Interviewer: The target is the Activator of Hsp90 ATPase AHSA1-like N-terminal domain-containing protein from Pentapetalae.

Target sequence: MAVSTENAKGEQQGSSYTYWPNLSLPPSALSGIGLELGRRRISINGQTDRIKELLVSVGSVEFPGGKAEISDVSKCAGDAFLVTVRNKKRVGYTYELTLQVKGEWIIGEEKKMVKGHIDIPEFSLGELDDLQMEVRLSEEKDLVHHDKLQVSQNLKLFLQPVREKLLQFEQELKDR

Starting minibinder: NSESAAELALMVIEIFRQLMNRATKKRKRRRIEYLTKFIEDLKKDIDDEDERRALRKAIKALEKLLKKLDDDDQ

The two are predicted to dock like this:
């Protein structure tokens, strides 16, 4: 058993994770097909900006004891693609997101500003019904443990509005 | 027809390159699995045998790559 570490010596083994295996295409077919490949459009620019726009548009959620909003999308890693074969469109995407959130909580008789982020693990088209979220609080040292748990539970209220906006994004891709 | 099958193979290669760009090892595994499913679904709507064969070869290549990633974790 050979263990290959991330050695940057340029060996073929080290680069095989990003290199496509040979599909047994003749060289002349590769040179001629480039012009027709443009008609199939396989990557869509600007989708990162659209996802960010949609998620910020969620705005705020209100709950007993507070109110929070999505302030930014600090990570949007992924890509979308559109494939047209015989006039039939198919879309796909895979994304991973981090949302910055902030809000006010009434703890005692005092309003406290709490910030955090929501990590959405990588998801692809068709997985929005099973969307996952992990909530992490920033400045947690100003709150006792049970208040931190309550704030985290309140921030999970973003799941449904976020899912709805991502479904809108998915529909927009399908309509292109 | 052999020309349209080559076109599909190049399309798959380009999608693969886009999905692997800047991906971590963990993400590469998920993205290869997703692409494999995408190709399987695409194949369901294709009647041309040359095109279907090209997609089967792409699926096989992706499955070999997944096995390589699994072996590197041992």
């Amino acid at each position: 058993m050979a263990v290959s570490t991330e050695n940057a010596k340029g060996e073929q083994q080290g680069s095989s994770y990003t290199y496509w295996p040979n599909l047994s295409l003749p060289p002349s077919a590769l040179s001629g097909i480039g012009l027709e490949l443009g008609r199939r459009r396989i990557s869509i620019n600007g989708q990162t900006d659209r996802i960010k726009e949609l998620l910020v548009s969620v705005g705020s959620v209100e709950f007993p004891g507070g109110k929070a909003e999505i302030s930014d999308v600090s990570k949007c890693a992924g890509d979308a693609f559109l494939v047209t074969v015989r006039n039939k469109k198919r879309v796909g995407y895979t994304y991973e997101l981090t949302l910055q959130v902030k809000g006010e909580w009434i703890i005692g008789e005092e309003k406290k500003m709490v910030k955090g982020h929501i990590d959405i693990p990588e998801f692809s088209l068709g997985e929005l019904d099973d969307l996952q979220m992990e909530v992490r609080l920033s400045e947690e040292k100003d709150l006792v443990h049970h208040d931190k748990l309550q704030v985290s539970q309140n921030l999970k209220l973003f799941l449904q509005p976020v899912r709805e906006k991502l479904l809108q994004f998915e529909q927009e891709l399908k309509d292109r | 027809n052999s020309e349209s099958a080559a076109e599909l193979a190049l399309m798959v290669i380009e999608i693969f390159r886009q999905l692997m760009n800047r991906a971590t090892k963990k993400r590469k595994r998920r993205r290869i699995e997703y692409l494999t499913k995408f190709i399987e679904d695409l194949k369901k709507d294709i009647d041309d045998e040359d095109e279907r064969r090209a997609l089967r070869k792409a699926i096989k290549a992706l499955e070999k790559l997944l096995k390589k990633l699994d072996d590197d974790d041992q």

Designer: Every structure and outcome here comes from computational prediction, with nothing measured in an experiment.

Interviewer: With the starting binder as the template, what does Leu42→Ile do?

Designer: Binder Leu42, in helix 2, rests against target Arg90. The modelled interface is essentially unchanged, so the template stays. Isoleucine keeps that contact and also reaches target Val85, which suggests that either aliphatic shape fits here.

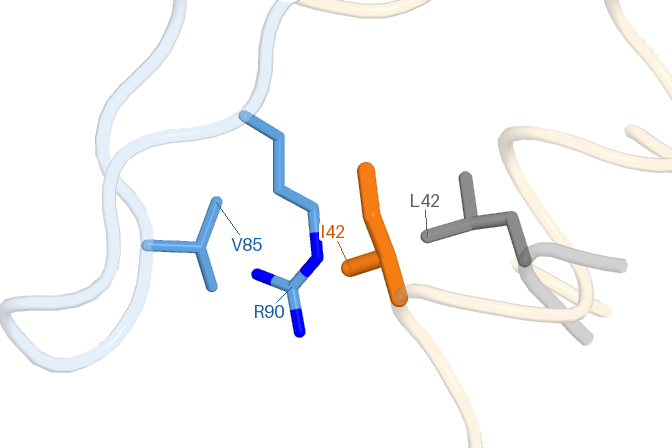
Leu42→Ile beside target Val85 and Arg90, with the old side chain gray, the new one orange and target residues blue. Throughout, dashed lines are the polar contacts of just the one model drawn; the text goes by what most predictions agree on, which may be fewer bonds.

Interviewer: What about Gln18→Leu + Leu65→Glu + Lys68→Arg?

Designer: Gln18 in helix 1 grazes target Asp79, while Leu65 and Lys68 in helix 3 just reach target Tyr17. This variant is a better predicted binder and becomes the template. Leu18 settles against target Ser43, Asp79 and Phe81, Arg68 lies against target Tyr17, and Glu65 remains peripheral. Leucine may help by covering an aromatic ring, but the three contributions cannot be separated.

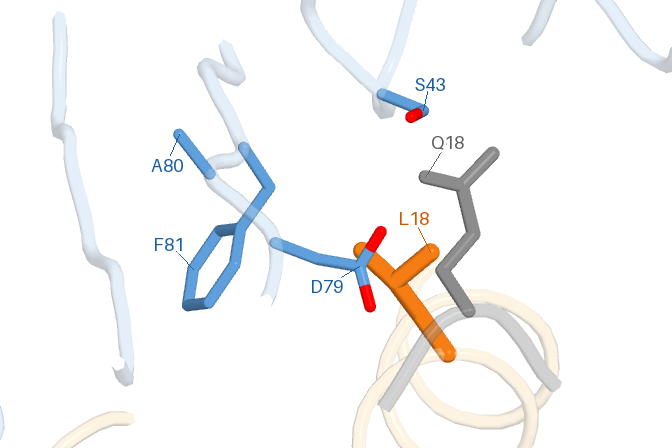
Gln18→Leu with target Ser43, Asp79, Ala80 and Phe81.

Interviewer: How does Arg68→Tyr fare?

Designer: It replaces the arginine lying on target Tyr17. The modelled interface deteriorates sharply. Tyr68 finds no stable partner, the binder shifts, and its Leu18 loses target Ser43. A rigid ring may be unable to follow the path of a flexible arginine in this arrangement.

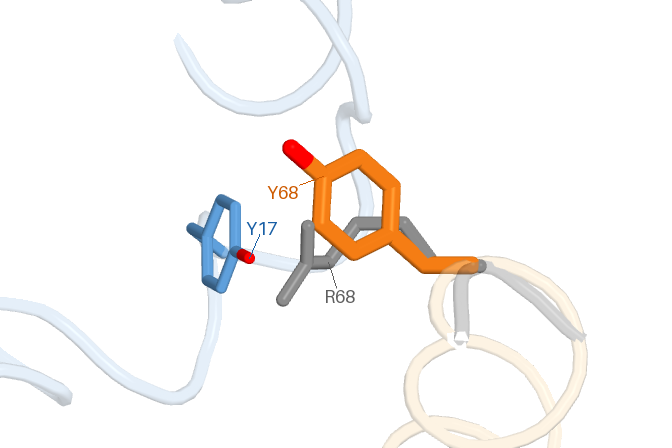
Arg68→Tyr near target Tyr17, with the old binder superimposed on the new pose.

Interviewer: And Arg31→Thr + Tyr34→Leu + Phe38→Met?

Designer: All lie in helix 2. Arg31 touches target Thr94 and forms a salt bridge with target Glu122. Tyr34 contacts target Phe81 and Ser124, and Phe38 meets target Phe81 and Arg90. The result is a far poorer predicted binder, which cannot be placed reliably on the target. Removing a charge pair and two aromatic rings probably dismantles a central patch, though no single substitution can be blamed.

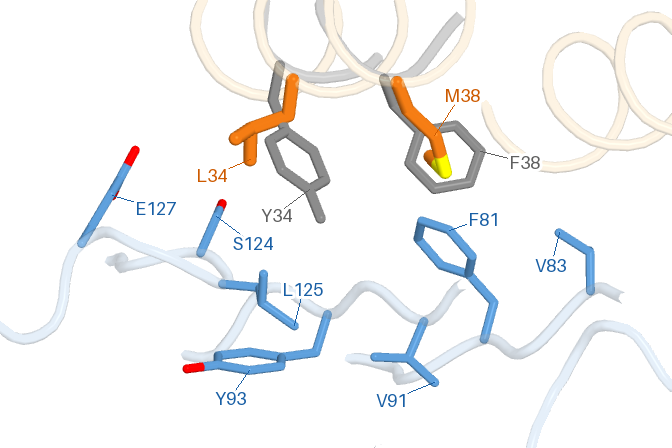
Tyr34→Leu + Phe38→Met, overlaid on the earlier pose, among target residues including Phe81, Val83, Tyr93 and Ser124.

Interviewer: What happens with Leu19→Lys + Asp41→Ile?

Designer: Leu19 in helix 1 brushes target Phe81 and Thr94, and Asp41 in helix 2 lightly touches target Arg90. The modelled interface deteriorates greatly, leaving no dependable binding position. Lysine may bring charge into a nonpolar neighborhood, while isoleucine removes an acid near an arginine. Either or both could be responsible.

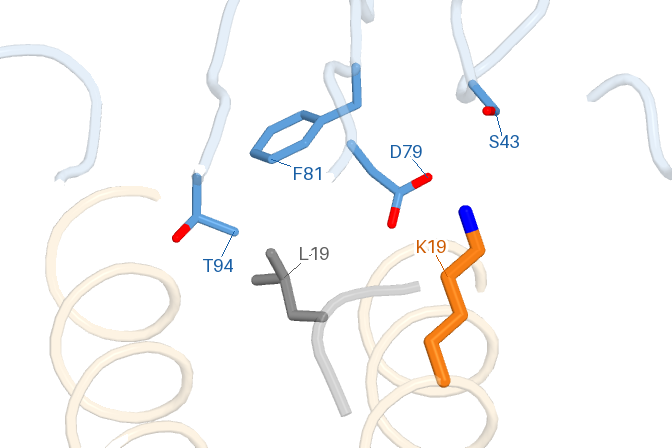
Leu19→Lys, overlaid on the earlier pose, with target Ser43, Asp79, Phe81 and Thr94.

Interviewer: What does Glu65→Arg do?

Designer: Glu65 has only a glancing contact with target Tyr17. Reversing its charge gives a much poorer predicted binder. Arg65 holds no consistent contact, and as the binder moves, its Phe16 and Leu62 leave target Trp20 and its Leu18 leaves target Ser43. The faint original contact does not explain so large an effect.

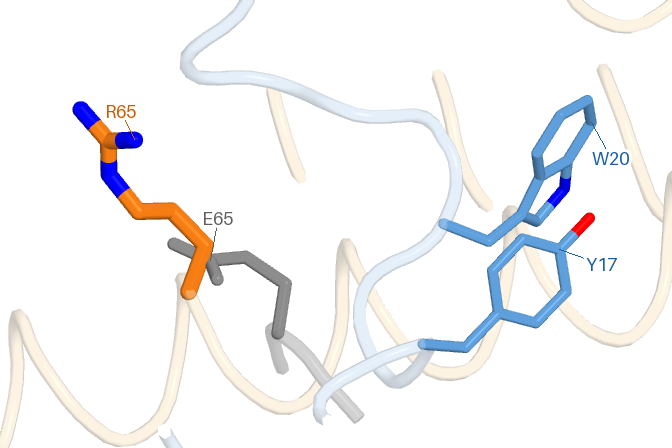
Glu65→Arg with target Tyr17 and Trp20.

Interviewer: How about Leu42→Tyr + Glu51→Tyr + Glu65→Val?

Designer: Binder Leu42 sits against target Val85 and Arg90, Glu51 in helix 3 pairs with target Arg86, and Glu65 skims target Tyr17. The modelled interface deteriorates severely, and the binder's placement becomes uncertain. Losing the salt bridge or crowding position 42 could contribute, as could the change at 65.

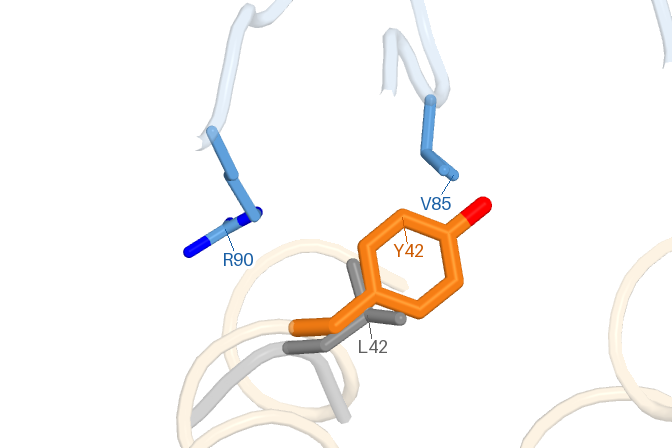
Leu42→Tyr, overlaid on the earlier pose, beside target Val85 and Arg90.

Interviewer: What comes of Leu10→Val + Leu19→Val + Glu65→Pro?

Designer: All three make light contacts: Leu10 in helix 1 with target Leu25, Leu19 with target Phe81 and Thr94, and Glu65 with target Tyr17. This is a far poorer predicted binder. Val10 meets target Ile33, but the pose changes, separating binder Leu18 from target Asp79 and Phe81 and loosening binder Arg31 against target Glu122. Proline tends to break helices and valine suits them less than leucine, so disturbed helices are one possible cause.

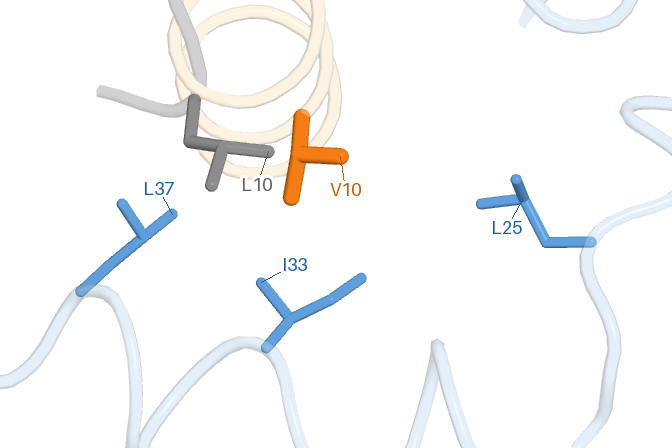
Leu10→Val with target Leu25, Ile33 and Leu37.

Interviewer: And Arg27→His?

Designer: Arg27 in helix 2 forms a salt bridge with target Glu96 and leans on target Glu122, but it also lies near the positive charge of target Lys75. Predicted binding is about the same, and the template keeps arginine. In a shifted pose, histidine retains only the Glu122 contact. Relief from repulsion may offset the lost salt bridge.

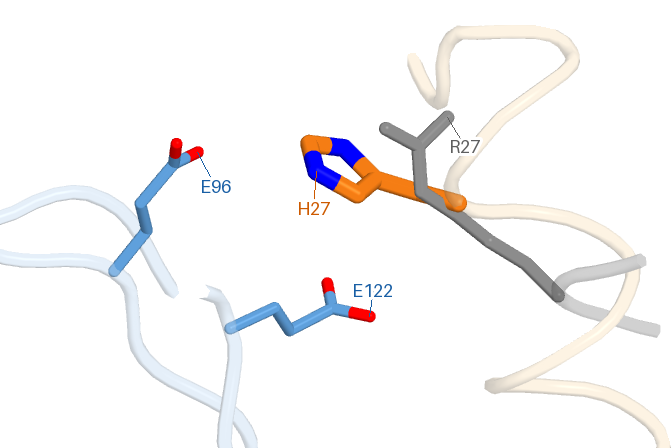
Arg27→His with target Glu96 and Glu122.

Interviewer: What about Arg27→Gln?

Designer: It replaces the same arginine, among target Lys75, Glu96 and Glu122. The modelled interface improves greatly, making this variant the template. Gln27 hydrogen-bonds to both glutamates. The binder also repositions, so its Ile15 gains target Ile42 while its Arg31 loses target Thr94. Glutamine probably suits this mixed-charge site because it avoids repelling the lysine while making hydrogen bonds that histidine does not.

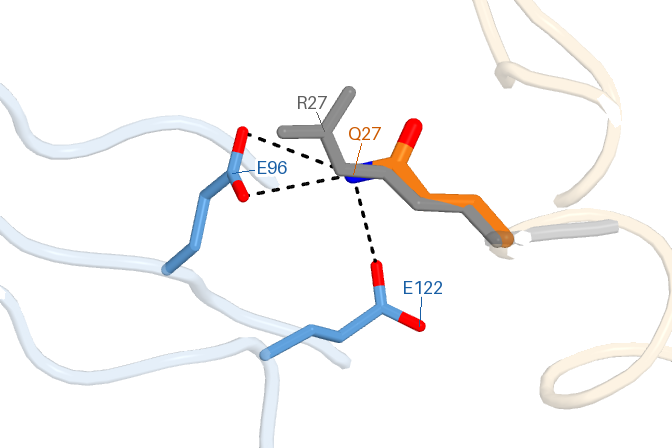
Arg27→Gln with target Glu96 and Glu122, the old binder superimposed on the new pose.

Interviewer: How does Ala58→Gly + Arg68→His compare?

Designer: In helix 3, Ala58 rests on target Trp20, and Arg68 now only brushes target Ser24. The modelled interface holds level, and neither substitution is kept. Gly58 scarcely reaches the tryptophan, but a shift brings binder Ala9 and Lys57 onto it and binder Ala61 onto target Leu23, perhaps compensating. Arg68, no longer on target Tyr17, seems to have little to lose.

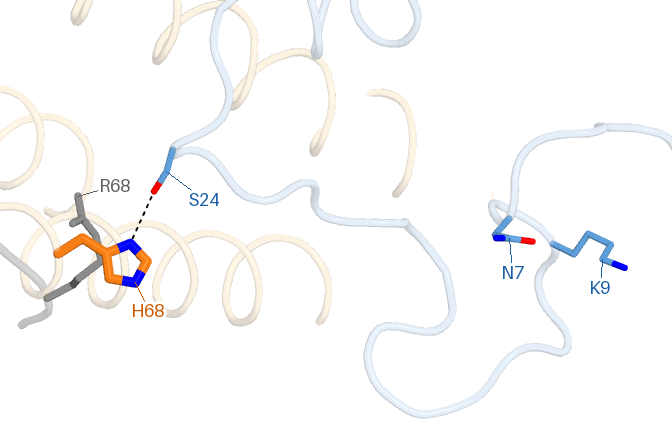
Arg68→His with target Asn7, Lys9 and Ser24.

Interviewer: What does Gln27→Lys do?

Designer: Gln27 hydrogen-bonds to target Glu96 and Glu122. The variant is a poorer predicted binder. Lysine forms a salt bridge with Glu96 but gives up the bond to Glu122, and binder Leu10 slips off target Ile33. As with arginine, a positive charge seems less suitable here than a neutral amide engaging both acids.

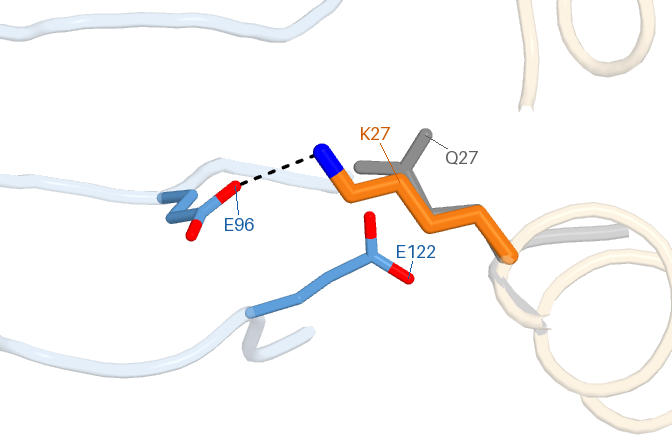
Gln27→Lys with target Glu96 and Glu122.

Interviewer: And Leu10→Gln?

Designer: In this template, Leu10 lies against target Ile33 and Leu37. There is no appreciable change in predicted binding, so leucine stays. Glutamine only skims target Gly34, Leu35 and Leu37, while the binder moves and gains contacts with target Trp20 and Leu23. Those gains may balance the lost hydrophobic packing.

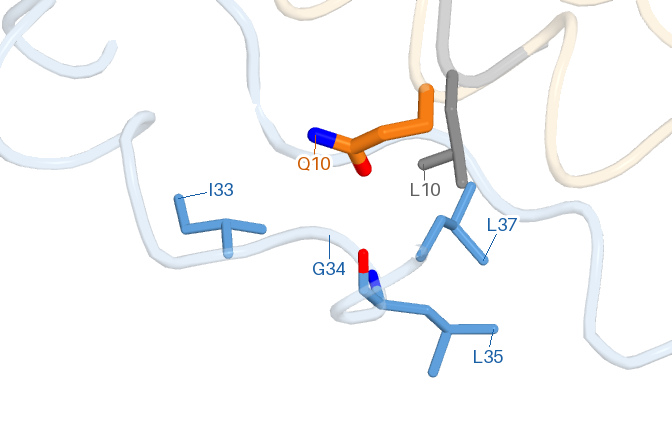
Leu10→Gln with target Ile33, Gly34, Leu35 and Leu37.

Interviewer: What happens with Ala23→Gly + Arg68→Gln?

Designer: Ala23 sits in a loop with no lasting target contact, and Arg68 grazes target Ser24. The variant is neither a better nor a poorer predicted binder, and the template stands. Neither new residue engages the target steadily, which may explain the tolerance. Elsewhere contacts reshuffle: binder Arg22 reaches target Gly78, for example, while binder Gln27 loses its hydrogen bond to target Glu122.

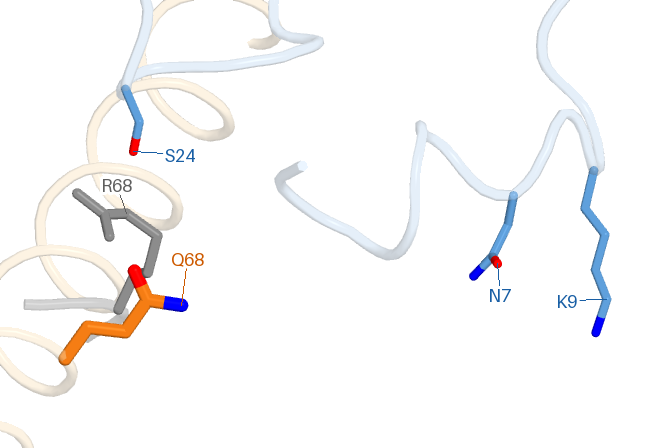
Arg68→Gln with target Asn7, Lys9 and Ser24.

Interviewer: How about Glu14→Asp + Leu42→Ile?

Designer: Glu14 in helix 1 touches target Ile42, and binder Leu42 contacts target Val85 and Arg90. The modelled interface improves, and this becomes the template. Both positions keep those partners, and Asp14 adds a salt bridge to target Arg39, although binder Leu10 leaves target Ile33 as the pose adjusts. The shorter acid may be better placed for the arginine. Leu42→Ile alone is neutral in the starting design, which points toward Asp14, but the different template leaves that unproven.

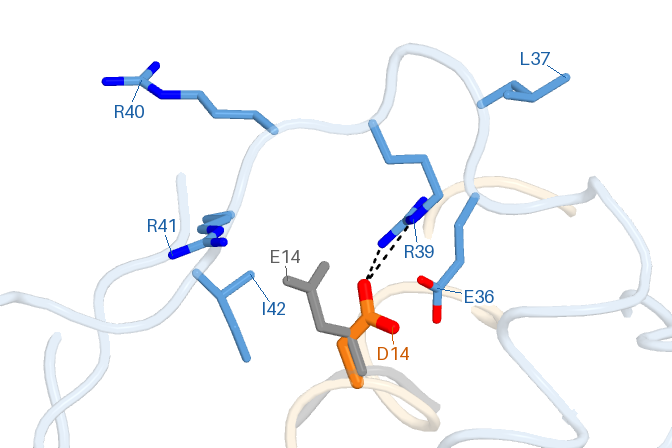
Glu14→Asp among target residues including Leu37, Arg39 and Ile42.

Interviewer: Which design is best overall?

Designer: The one carrying Glu14→Asp + Gln18→Leu + Arg27→Gln + Leu42→Ile + Leu65→Glu + Lys68→Arg. It is a far better predicted binder than the start, with a confidently modelled interface.

Its sequence is: NSESAAELALMVIDIFRLLMNRATKKQKRRRIEYLTKFIEDIKKDIDDEDERRALRKAIKALEKELKRLDDDDQ

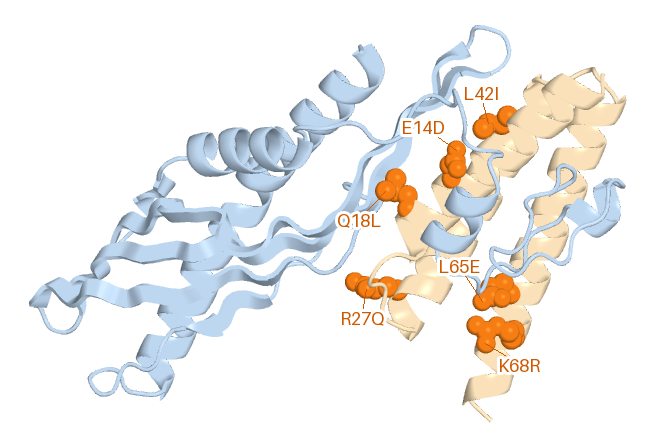
The final complex, with the target pale blue, the binder pale orange and side chains that differ from the start as orange spheres.

Interviewer: What does this target want from a binder?

Designer: The predictions favor a nonpolar center over target Phe81, Val83 and Val85, built from binder Met11, Ile15 and Leu18, the rings of Tyr34 and Phe38, and leucine or isoleucine at 42. Binder Ala58 and Ala61 cover target Trp20.

Around that center they favor matched charges: binder Asp14 with target Arg39, binder Arg30 and Arg31 with target Glu122, binder Asp45 with target Lys88 and Arg90, and binder Glu51 with target Arg86. The clearest single gain comes from neutral, hydrogen-bonding glutamine at binder position 27.

They disfavor a positive charge at binder position 27 or 65, and tyrosine at 68 when that position lies on target Tyr17. Combinations that strip helix 2 of its aromatic rings, or replace binder Leu19 or Glu51, also fare badly, though the individual costs are unresolved.